The binder covers a surface of helices, strands and a loop bearing histidine and lysine on the RNase H type-1 domain of the Jembrana disease virus Gag-Pol polyprotein. All structures and binding outcomes described here are computed, not measured.

Target sequence: IERYPTYYTDGGKKGSKAAAAYWREGKIRREVFPGTNQQAELKAVLMALQDGPAKMNIITDSRYAFEGMREEPETWGREGLWKEIGEELRRKEYVGVSWVPGHKGIGGNTEVDQEVQKALQ

Starting antibody Fv: VH: QVQLVQSGAEVKKPGASVKVSCKASGYGFKDNPMNWMRQAPGQGLEWMGWIIVLIEDPTYADKFQGRVTFTLDTSISTAYMELSRLRSDDTAVYYCARPVVTRGEYEYYWGQGTLVTVSS VL: DVVMTQSPLSLPVTLGQPASISCRSSQSLLSSDGDTYLHWYLQKPGQSPQLLIYLVSNRASGVPDRFSGSGSGTDFTLKISRVEAEDVGVYYCMQESSSSSTFGQGTKLEIK

Structure prediction before any mutation:
């Protein structure tokens, strides 16, 4: 079975400063903004969806993002990042989502974590 | 209800291979990695490695590198562990286990175990 | 791989008395995220392992407060303040600070 392009997402927070990033082979995107850790994790997913193709995978170490992505969009709030994620998901043909532990040295997850930490400095 | 159901016990001769299956139900098969562990009689647990099911990307513990292979059949939500060139000290109960993402970050659901006996 | 060394390997204890199990890792288990990825499991006879303590000192849901964990860096301790009959089994420390997971050899706790 062919593997779709895979985006590793991560978010973090230091004080009131939040950073969101994704990594995939050959590409990184990151943003810094005032926000929460949960908002950073969701922003990272949103950026991956915005930039990714119609068929893609997302790997996250966020239980919050993972659980939310598996729910029906109707259960999401009508506000902010979940609304935007819902709009992006409706444009996709396929989005696979998996949770992984964030501390296990998984290649792409390690790369994106480093970018988040660098951005929070 | 999450269940991990493993294949039955096996008796093998040295030099043979064994393939243990682990059928997942009650949860999304691709949601998280599948781990493989073993426990020899009277001994402690050993982590053999895992596979990120979504992207079919295995990682093997150093001790088993070159002898173990993790594969998947996603159409039937089943993970496989194959151990080759069996020796008598490979006699153990083999377990699949997956993290419980919605309960305690470090809890696992375990399969019932598969006894593999290697004897001449 | 990170080597985990437990002591003692056999621990006979009188009911109602305290017990202490030591675990040492071959390298620091402190992650760049600030957490120390050391967990304790109990495998009761005939059962699969169950989580007792995660991230050094946090009790898993349903674990009695007589169980406590402590330590940092490479040295860790599990304590049972008053051993009960139901505490019999094999205790494992386990690290998840690297791409592989490794267990200690196990400590068999028995009532003498």
């Amino acid at each position: 079975i062919e593997r779709y392009p895979t985006y590793y997402t991560d978010g973090g927070k230091k004080g009131s400063k939040a950073a969101a990033a994704y990594w995939r082979e050959g590409k990184i995107r990151r943003e810094v903004f005032p926000g929460t850790n949960q908002q950073a994790e969701l922003k990272a997913v949103l950026m991956a969806l915005q930039d990714g193709p119609a068929k893609m995978n997302i790997i996250t170490d966020s239980r919050y993002a993972f659980e939310g992505m598996r729910e029906e969009p109707e259960t999401w709030g009508r506000e902010g990042l979940w609304k935007e994620i819902g709009e992006e998901l409706r444009r996709k043909e396929y989005v696979g989502v998996s949770w992984v532990p964030g501390h296990k040295g998984i290649g792409g997850n390690t790369e994106v974590d480093q970018e988040v930490q660098k951005a929070l400095q | 209800q999450v269940q991990l159901v493993q294949s039955g016990a096996e008796v093998k001769k040295p030099g043979a291979s064994v393939k243990v299956s682990c059928k997942a139900s009650g949860y999304g098969f691709k949601d998280n990695p599948m781990n493989w562990m073993r426990q020899a009689p009277g001994q402690g647990l050993e982590w053999m490695g895992w596979i990120i099911v979504l992207i079919e990307d295995p990682t093997y513990a150093d001790k088993f590198q070159g002898r173990v292979t993790f594969t998947l059949d996603t159409s039937i939500s089943t993970a496989y562990m194959e151990l080759s060139r069996l020796r008598s000290d490979d006699t153990a109960v083999y377990y699949c286990a997956r993290p419980v993402v919605t309960r305690g970050e470090y809890e696992y659901y375990w399969g019932q175990g598969t006894l593999v006996t290697v004897s001449s | 791989d990170v080597v985990m060394t437990q002591s003692p390997l056999s621990l006979p204890v009188t009911l109602g008395q305290p017990a202490s199990i030591s675990c040492r890792s071959s390298q620091s288990l402190l992650s760049s995220d600030g957490d120390t990825y050391l967990h304790w499991y109990l495998q009761k006879p005939g059962q699969s392992p169950q989580l007792l303590i995660y991230l050094v000192s946090n009790r898993a849901s349903g674990v009695p407060d007589r169980f406590s964990g402590s330590g940092s860096g490479t040295d860790f301790t599990l304590k049972i303040s008053r051993v009960e009959a139901e505490d019999v089994g094999v205790y494992y420390c386990m690290q998840e600070s690297s791409s592989s997971s490794t267990f200690g050899q196990g400590t068999k706790l028995e009532i003498k």

Binder residues carry H: for the heavy chain or L: for the light chain, and target residues have no prefix. Numbering is sequential along each chain. Each variant is ranked against the parent sequence, the best design so far.

## Trial 1: L:Ser97

L:Ser97, in CDR-L3, grazes target His103. What does L:Ser97→His do?

Prediction: Binding is essentially unchanged in the model, and the parent sequence stays. The histidine also only grazes His103, so its larger ring seems to add little.

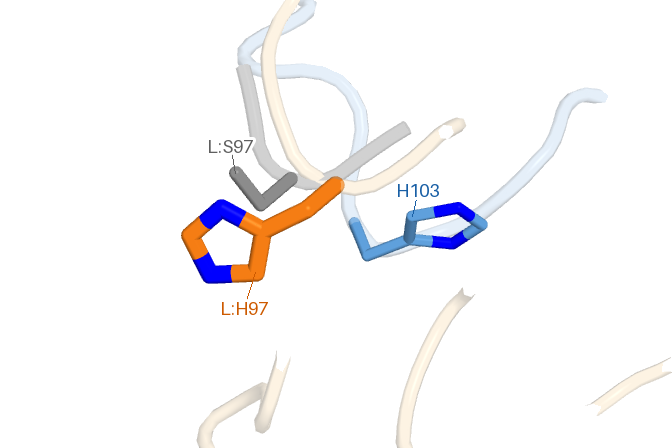
L:Ser97→His beside target His103, with the old side chain gray, the new one orange and the target blue. Each close-up shows one of several predicted models, with close polar atoms joined by dashes; a bond that most other predictions lack is treated as absent in the text.

## Trial 2: H:Asp31, L:Tyr37, L:Ser100

In CDR-H1, H:Asp31 meets Phe66, forms a salt bridge with Arg70 and hydrogen-bonds through its backbone to Ser98 and Trp99. L:Tyr37 rests against His103, and L:Ser100 skims Lys104. How do H:Asp31→Tyr, L:Tyr37→His and L:Ser100→Tyr fare?

Prediction: The set is predicted to be tolerated, without gain, and is not kept. H:Tyr31 loses the salt bridge but retains the packing and backbone bonds, which may be enough. Both light-chain positions keep their contacts.

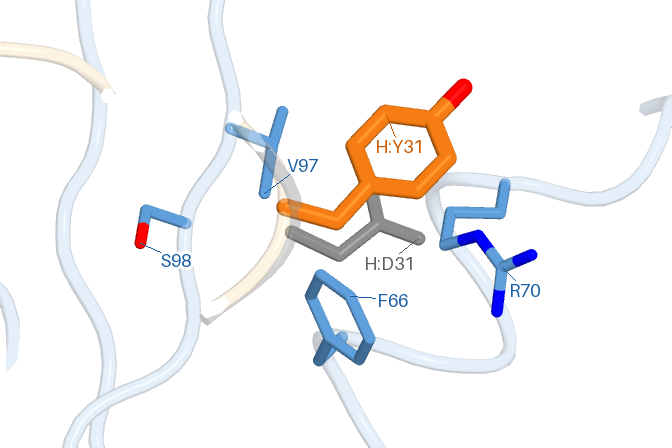
H:Asp31→Tyr with target Phe66, Arg70, Val97 and Ser98.

## Trial 3: H:Thr102, L:Asp35, L:Ser98

H:Thr102, in CDR-H3, brushes Arg63 and Glu67. L:Asp35 has no stable contact, and L:Ser98 brushes His103 and Lys104. What follows from H:Thr102→Arg, L:Asp35→Glu and L:Ser98→His?

Prediction: The modelled interface improves, and this variant becomes the parent sequence. H:Arg102 makes a backbone hydrogen bond to Arg63, and L:His98 makes one to Lys104, while L:Glu35 stays unengaged. The loops may sit more favorably, though no single mutation can be credited.

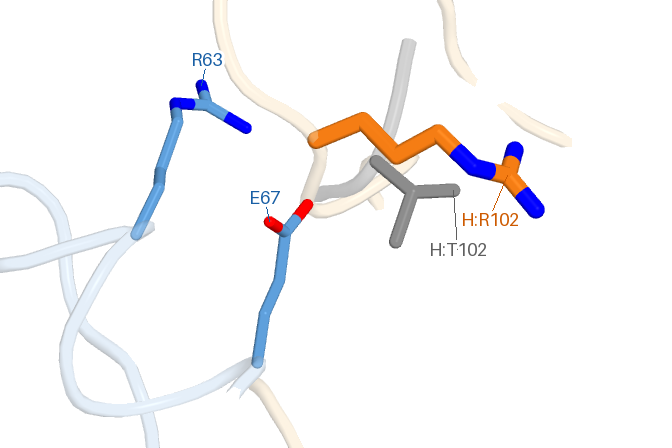
H:Thr102→Arg with target Arg63 and Glu67.

## Trial 4: H:Val101

H:Val101 lies against the rings of Phe66 and Trp99. What happens with H:Val101→Phe?

Prediction: Predicted binding is about the same, so valine stays. Phenylalanine additionally reaches Arg63 and Glu67, but nearby backbone bonds to Arg63 disappear, perhaps offsetting the extra packing.

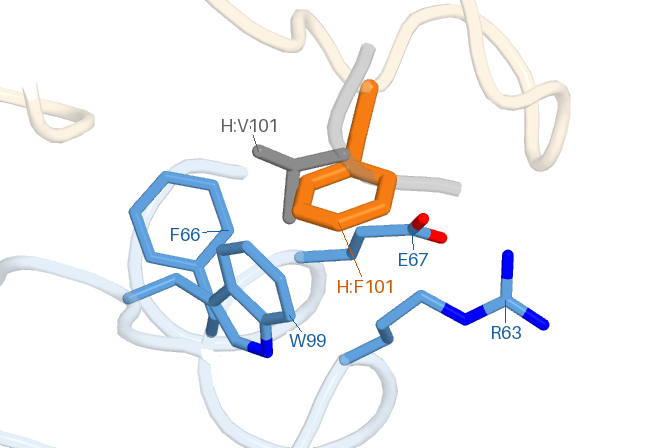
H:Val101→Phe among target Arg63, Phe66, Glu67 and Trp99.

## Trial 5: H:Lys30, L:Glu96, L:Ser100

H:Lys30 and L:Glu96 make backbone hydrogen bonds to Ser98 and His103 respectively, and L:Ser100 skims Lys104. What is the effect of H:Lys30→Tyr, L:Glu96→Tyr and L:Ser100→Gln?

Prediction: This variant is predicted to bind worse and is dropped. H:Tyr30 keeps its bond, L:Tyr96 trades its bond for contact with Pro101 and Lys104, and L:Gln100 finds no steady partner. CDR-H3 also loses bonds to Arg63, suggesting that the added bulk disturbs neighboring loops.

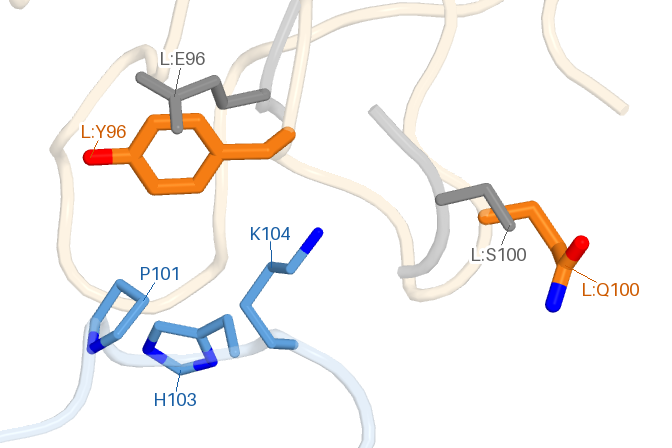
L:Glu96→Tyr and L:Ser100→Gln with target Pro101, His103 and Lys104.

## Trial 6: H:Asp31, H:Asn32, H:Pro33

H:Asp31 engages Phe66, Arg70, Ser98 and Trp99. H:Asn32 lightly touches the last two, and H:Pro33 leans on Trp99. How does the design respond to H:Asp31→Tyr, H:Asn32→Pro and H:Pro33→Met?

Prediction: The modelled interface deteriorates, and the parent sequence stands. H:Tyr31 disengages, H:Pro32 takes over contacts with Phe66, Ser98 and Trp99, and H:Met33 meets Pro101. Since H:Tyr31 stays engaged in trial 2, the likelier cause is relocating proline, whose ring constrains the backbone.

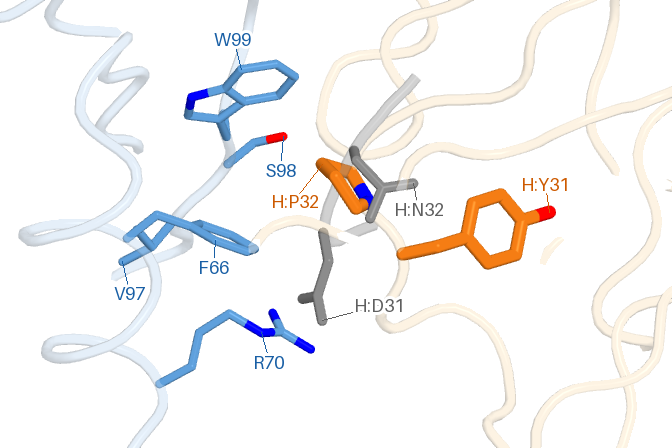
H:Asp31→Tyr and H:Asn32→Pro with target Phe66, Arg70, Ser98 and Trp99.

## Trial 7: H:Arg103

H:Arg103 lies alongside target Arg63. Does H:Arg103→Lys matter?

Prediction: The swap is predicted to be tolerated but no better, and is not adopted. Lysine makes a backbone hydrogen bond to Glu67 instead. Both side chains are long and positive, which may make them interchangeable here.

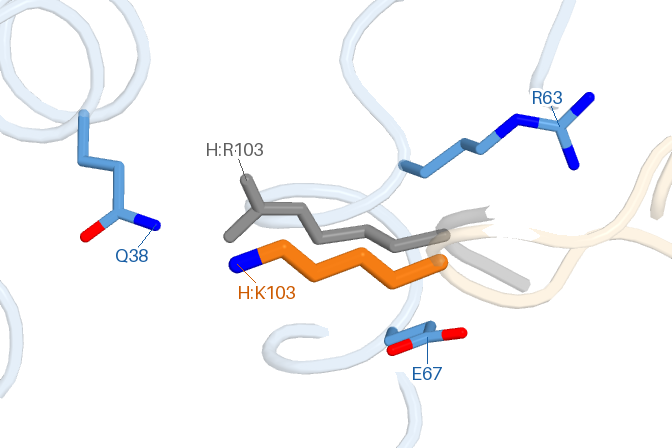
H:Arg103→Lys with target Gln38, Arg63 and Glu67.

## Trial 8: H:Asp31, H:Arg102, L:Leu30

H:Asp31 pairs with Arg70, the H:Arg102 backbone bonds to Arg63, and L:Leu30 has no lasting contact. What comes of H:Asp31→Asn, H:Arg102→Thr and L:Leu30→Asp?

Prediction: Predicted binding is reduced, so none is kept. H:Asn31 loses Arg70 but bonds to the Val97 backbone, H:Thr102 keeps the Arg63 bond, and L:Asp30 remains unengaged. The lost salt bridge may contribute, but trial 2 tolerates that loss, so the contacts leave the cause unsettled.

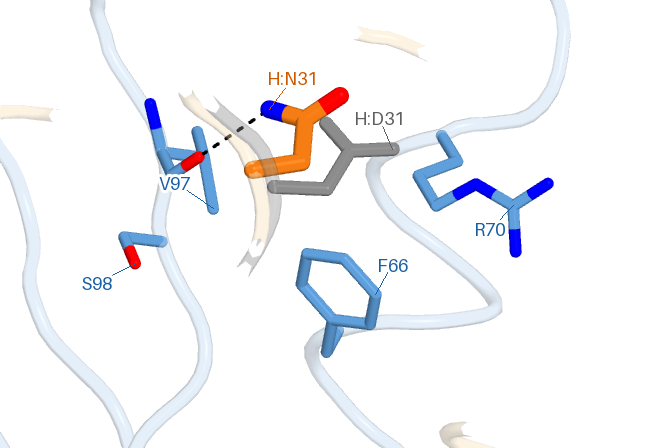
H:Asp31→Asn with target Phe66, Arg70, Val97 and Ser98.

## Trial 9: L:Tyr37

L:Tyr37, in CDR-L1, rests against His103. What does L:Tyr37→Asp bring?

Prediction: Predicted binding is slightly improved, and the mutation joins the parent sequence. Aspartate only grazes Gly102, while CDR-H3 gains packing through H:Val101 and a backbone bond from H:Gly104 to Glu67, giving up bonds to Arg63. Removing the large ring may let the loops settle differently.

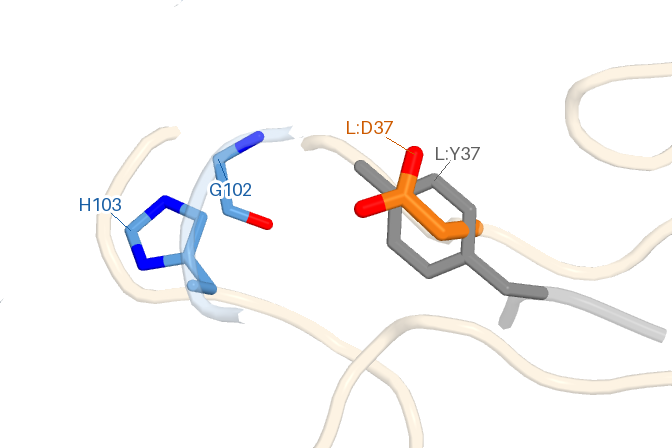
L:Tyr37→Asp with target Gly102 and His103.

## Trial 10: H:Glu56, H:Arg102, L:Ser31

H:Glu56 brushes Arg3, H:Arg102 now just reaches Glu67, and L:Ser31 sits against His103. How do H:Glu56→Arg, H:Arg102→Ser and L:Ser31→Arg compare?

Prediction: The combination is predicted to be damaging and is set aside. Yet L:Arg31 adds a salt bridge with Asp61, the H:Ser102 backbone bonds to Glu67, and H:Arg56 remains peripheral. A lost bond from L:Ser99 to Lys104 may matter, as may removing H:Arg102, a change shared with trial 8.

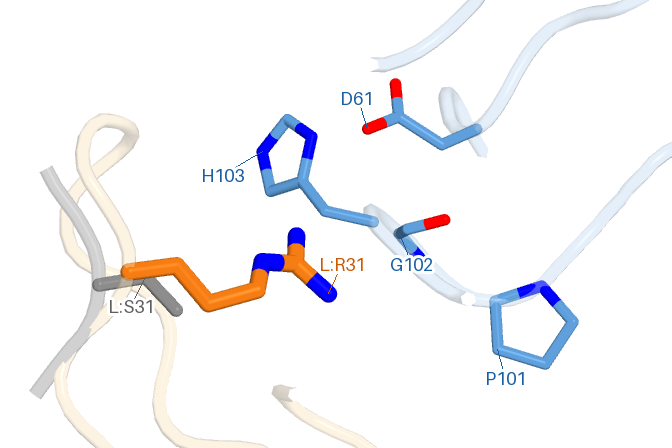
L:Ser31→Arg with target Asp61, Pro101, Gly102 and His103.

## Trial 11: H:Glu105

H:Glu105 has no consistent target partner at this point. What does reversing its charge with H:Glu105→Arg do?

Prediction: The modelled interface is about as good as before, and glutamate stays. Arginine only skims Glu67, probably too loosely for their opposite charges to help.

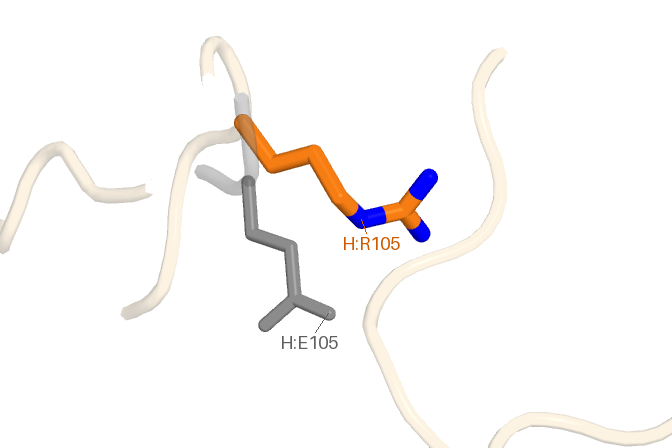
H:Glu105→Arg, with no target residue near enough to draw.

## Trial 12: H:Asn32, L:Asp33, L:Ser99

H:Asn32 lightly touches Phe66, Ser98 and Trp99. L:Asp33 hydrogen-bonds to His103, and the L:Ser99 backbone bonds to Lys104. What results from H:Asn32→Thr, L:Asp33→Asn and L:Ser99→Leu?

Prediction: This variant is predicted to bind better and becomes the parent sequence. H:Thr32 settles against Trp99, and L:Asn33 touches His103 without the hydrogen bond. L:Leu99 lies over Lys104 and Gly105, adding a bond between its backbone and that of Lys104. Extra nonpolar packing plausibly helps, although the mutations are not tested separately.

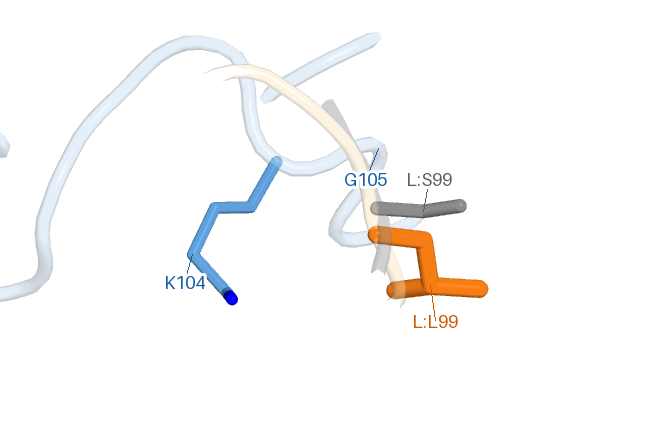
L:Ser99→Leu with target Lys104 and Gly105.

## Trial 13: H:Pro33, H:Asp57, L:Leu99

H:Pro33 now contacts Val100, H:Asp57 grazes Tyr8, and L:Leu99 covers Lys104 and Gly105. Where do H:Pro33→Leu, H:Asp57→Tyr and L:Leu99→Asp lead?

Prediction: Predicted binding is greatly reduced, and the set is discarded. L:Asp99 bonds to the Gly105 backbone but loses Lys104, H:Leu33 shifts to Pro101, and H:Tyr57 has no stable contact. H:Trp50, H:Ile52 and H:Ile55 each lose some packing, so disruption in both chains may explain the size of the drop.

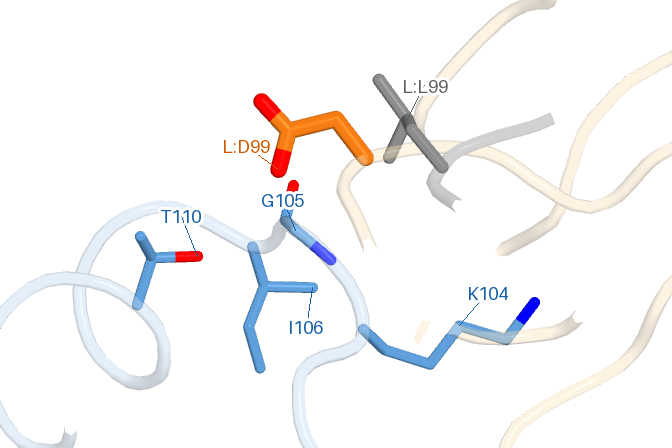
L:Leu99→Asp with target Lys104, Gly105, Ile106 and Thr110.

## Trial 14: H:Lys30, H:Tyr106, L:Ser31

H:Lys30 now brushes Tyr94, Val97 and Ser98. H:Tyr106 leans on Trp99, and L:Ser31 hydrogen-bonds to His103. What happens with H:Lys30→Thr, H:Tyr106→Ile and L:Ser31→Lys?

Prediction: Predicted binding is roughly unchanged, and the parent sequence remains. H:Thr30 stays marginal, H:Ile106 meets Trp99 and Arg63, and L:Lys31 touches His103 without bonding. Added heavy-chain packing may balance the lost hydrogen bonds, including those from L:Leu99 to Lys104.

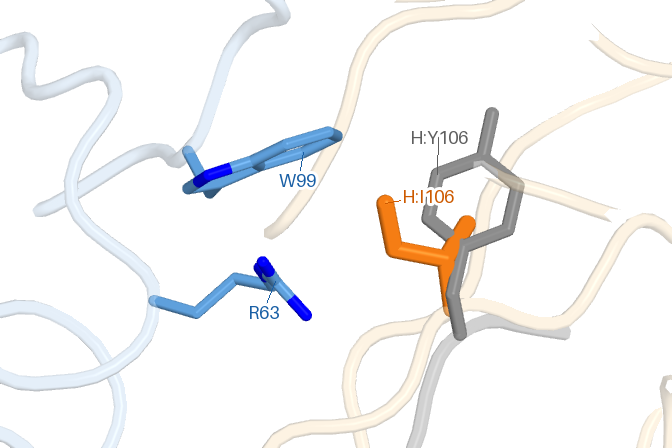
H:Tyr106→Ile with target Arg63 and Trp99.

## The resulting design

The best design is the trial 12 variant, predicted to bind far better than the start, with a confidently modelled interface. It carries H:Asn32→Thr, H:Thr102→Arg, L:Asp33→Asn, L:Asp35→Glu, L:Tyr37→Asp, L:Ser98→His and L:Ser99→Leu.

Final sequence: VH: QVQLVQSGAEVKKPGASVKVSCKASGYGFKDTPMNWMRQAPGQGLEWMGWIIVLIEDPTYADKFQGRVTFTLDTSISTAYMELSRLRSDDTAVYYCARPVVRRGEYEYYWGQGTLVTVSS VL: DVVMTQSPLSLPVTLGQPASISCRSSQSLLSSNGETDLHWYLQKPGQSPQLLIYLVSNRASGVPDRFSGSGSGTDFTLKISRVEAEDVGVYYCMQESHLSSTFGQGTKLEIK

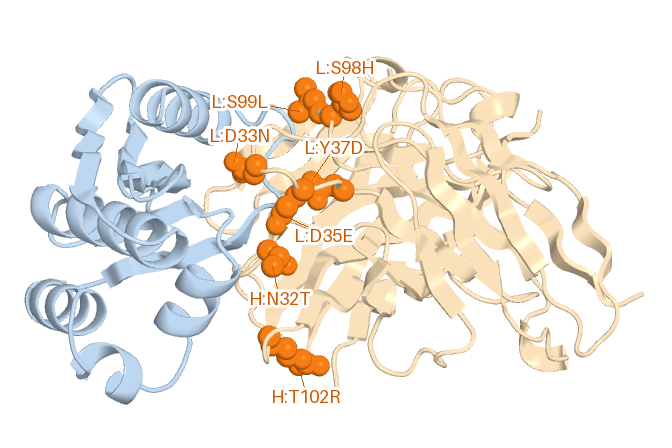
The final complex, with the target pale blue, the binder pale orange and side chains that differ from the start as orange spheres.

## What this target wants

The predictions favor hydrophobic packing around target Phe66 and Trp99. H:Val101 meets both, while H:Thr32, H:Pro99 and H:Tyr106 surround Trp99. Enlarging H:Val101 to phenylalanine brings no gain. H:Asp31 supplies backbone bonds to Ser98 and Trp99 and an apparently replaceable salt bridge to Arg70. The nonpolar CDR-H2 residues H:Trp50, H:Ile52, H:Leu54 and H:Ile55 cover the strands and adjoining loop, though no trial varies them.

Along the target loop from His103 to Gly105, the models favor small polar partners such as L:Ser31, L:Asn33 and L:Ser101, together with nonpolar L:Leu99. They slightly prefer L:Asp37 to tyrosine.

They disfavor the combinations that replace H:Pro33 or H:Arg102, turn L:Glu96 into tyrosine, or turn L:Leu99 into aspartate. Each of these cautions rests on mutations made together, so it identifies a likely risk whose individual cost remains untested.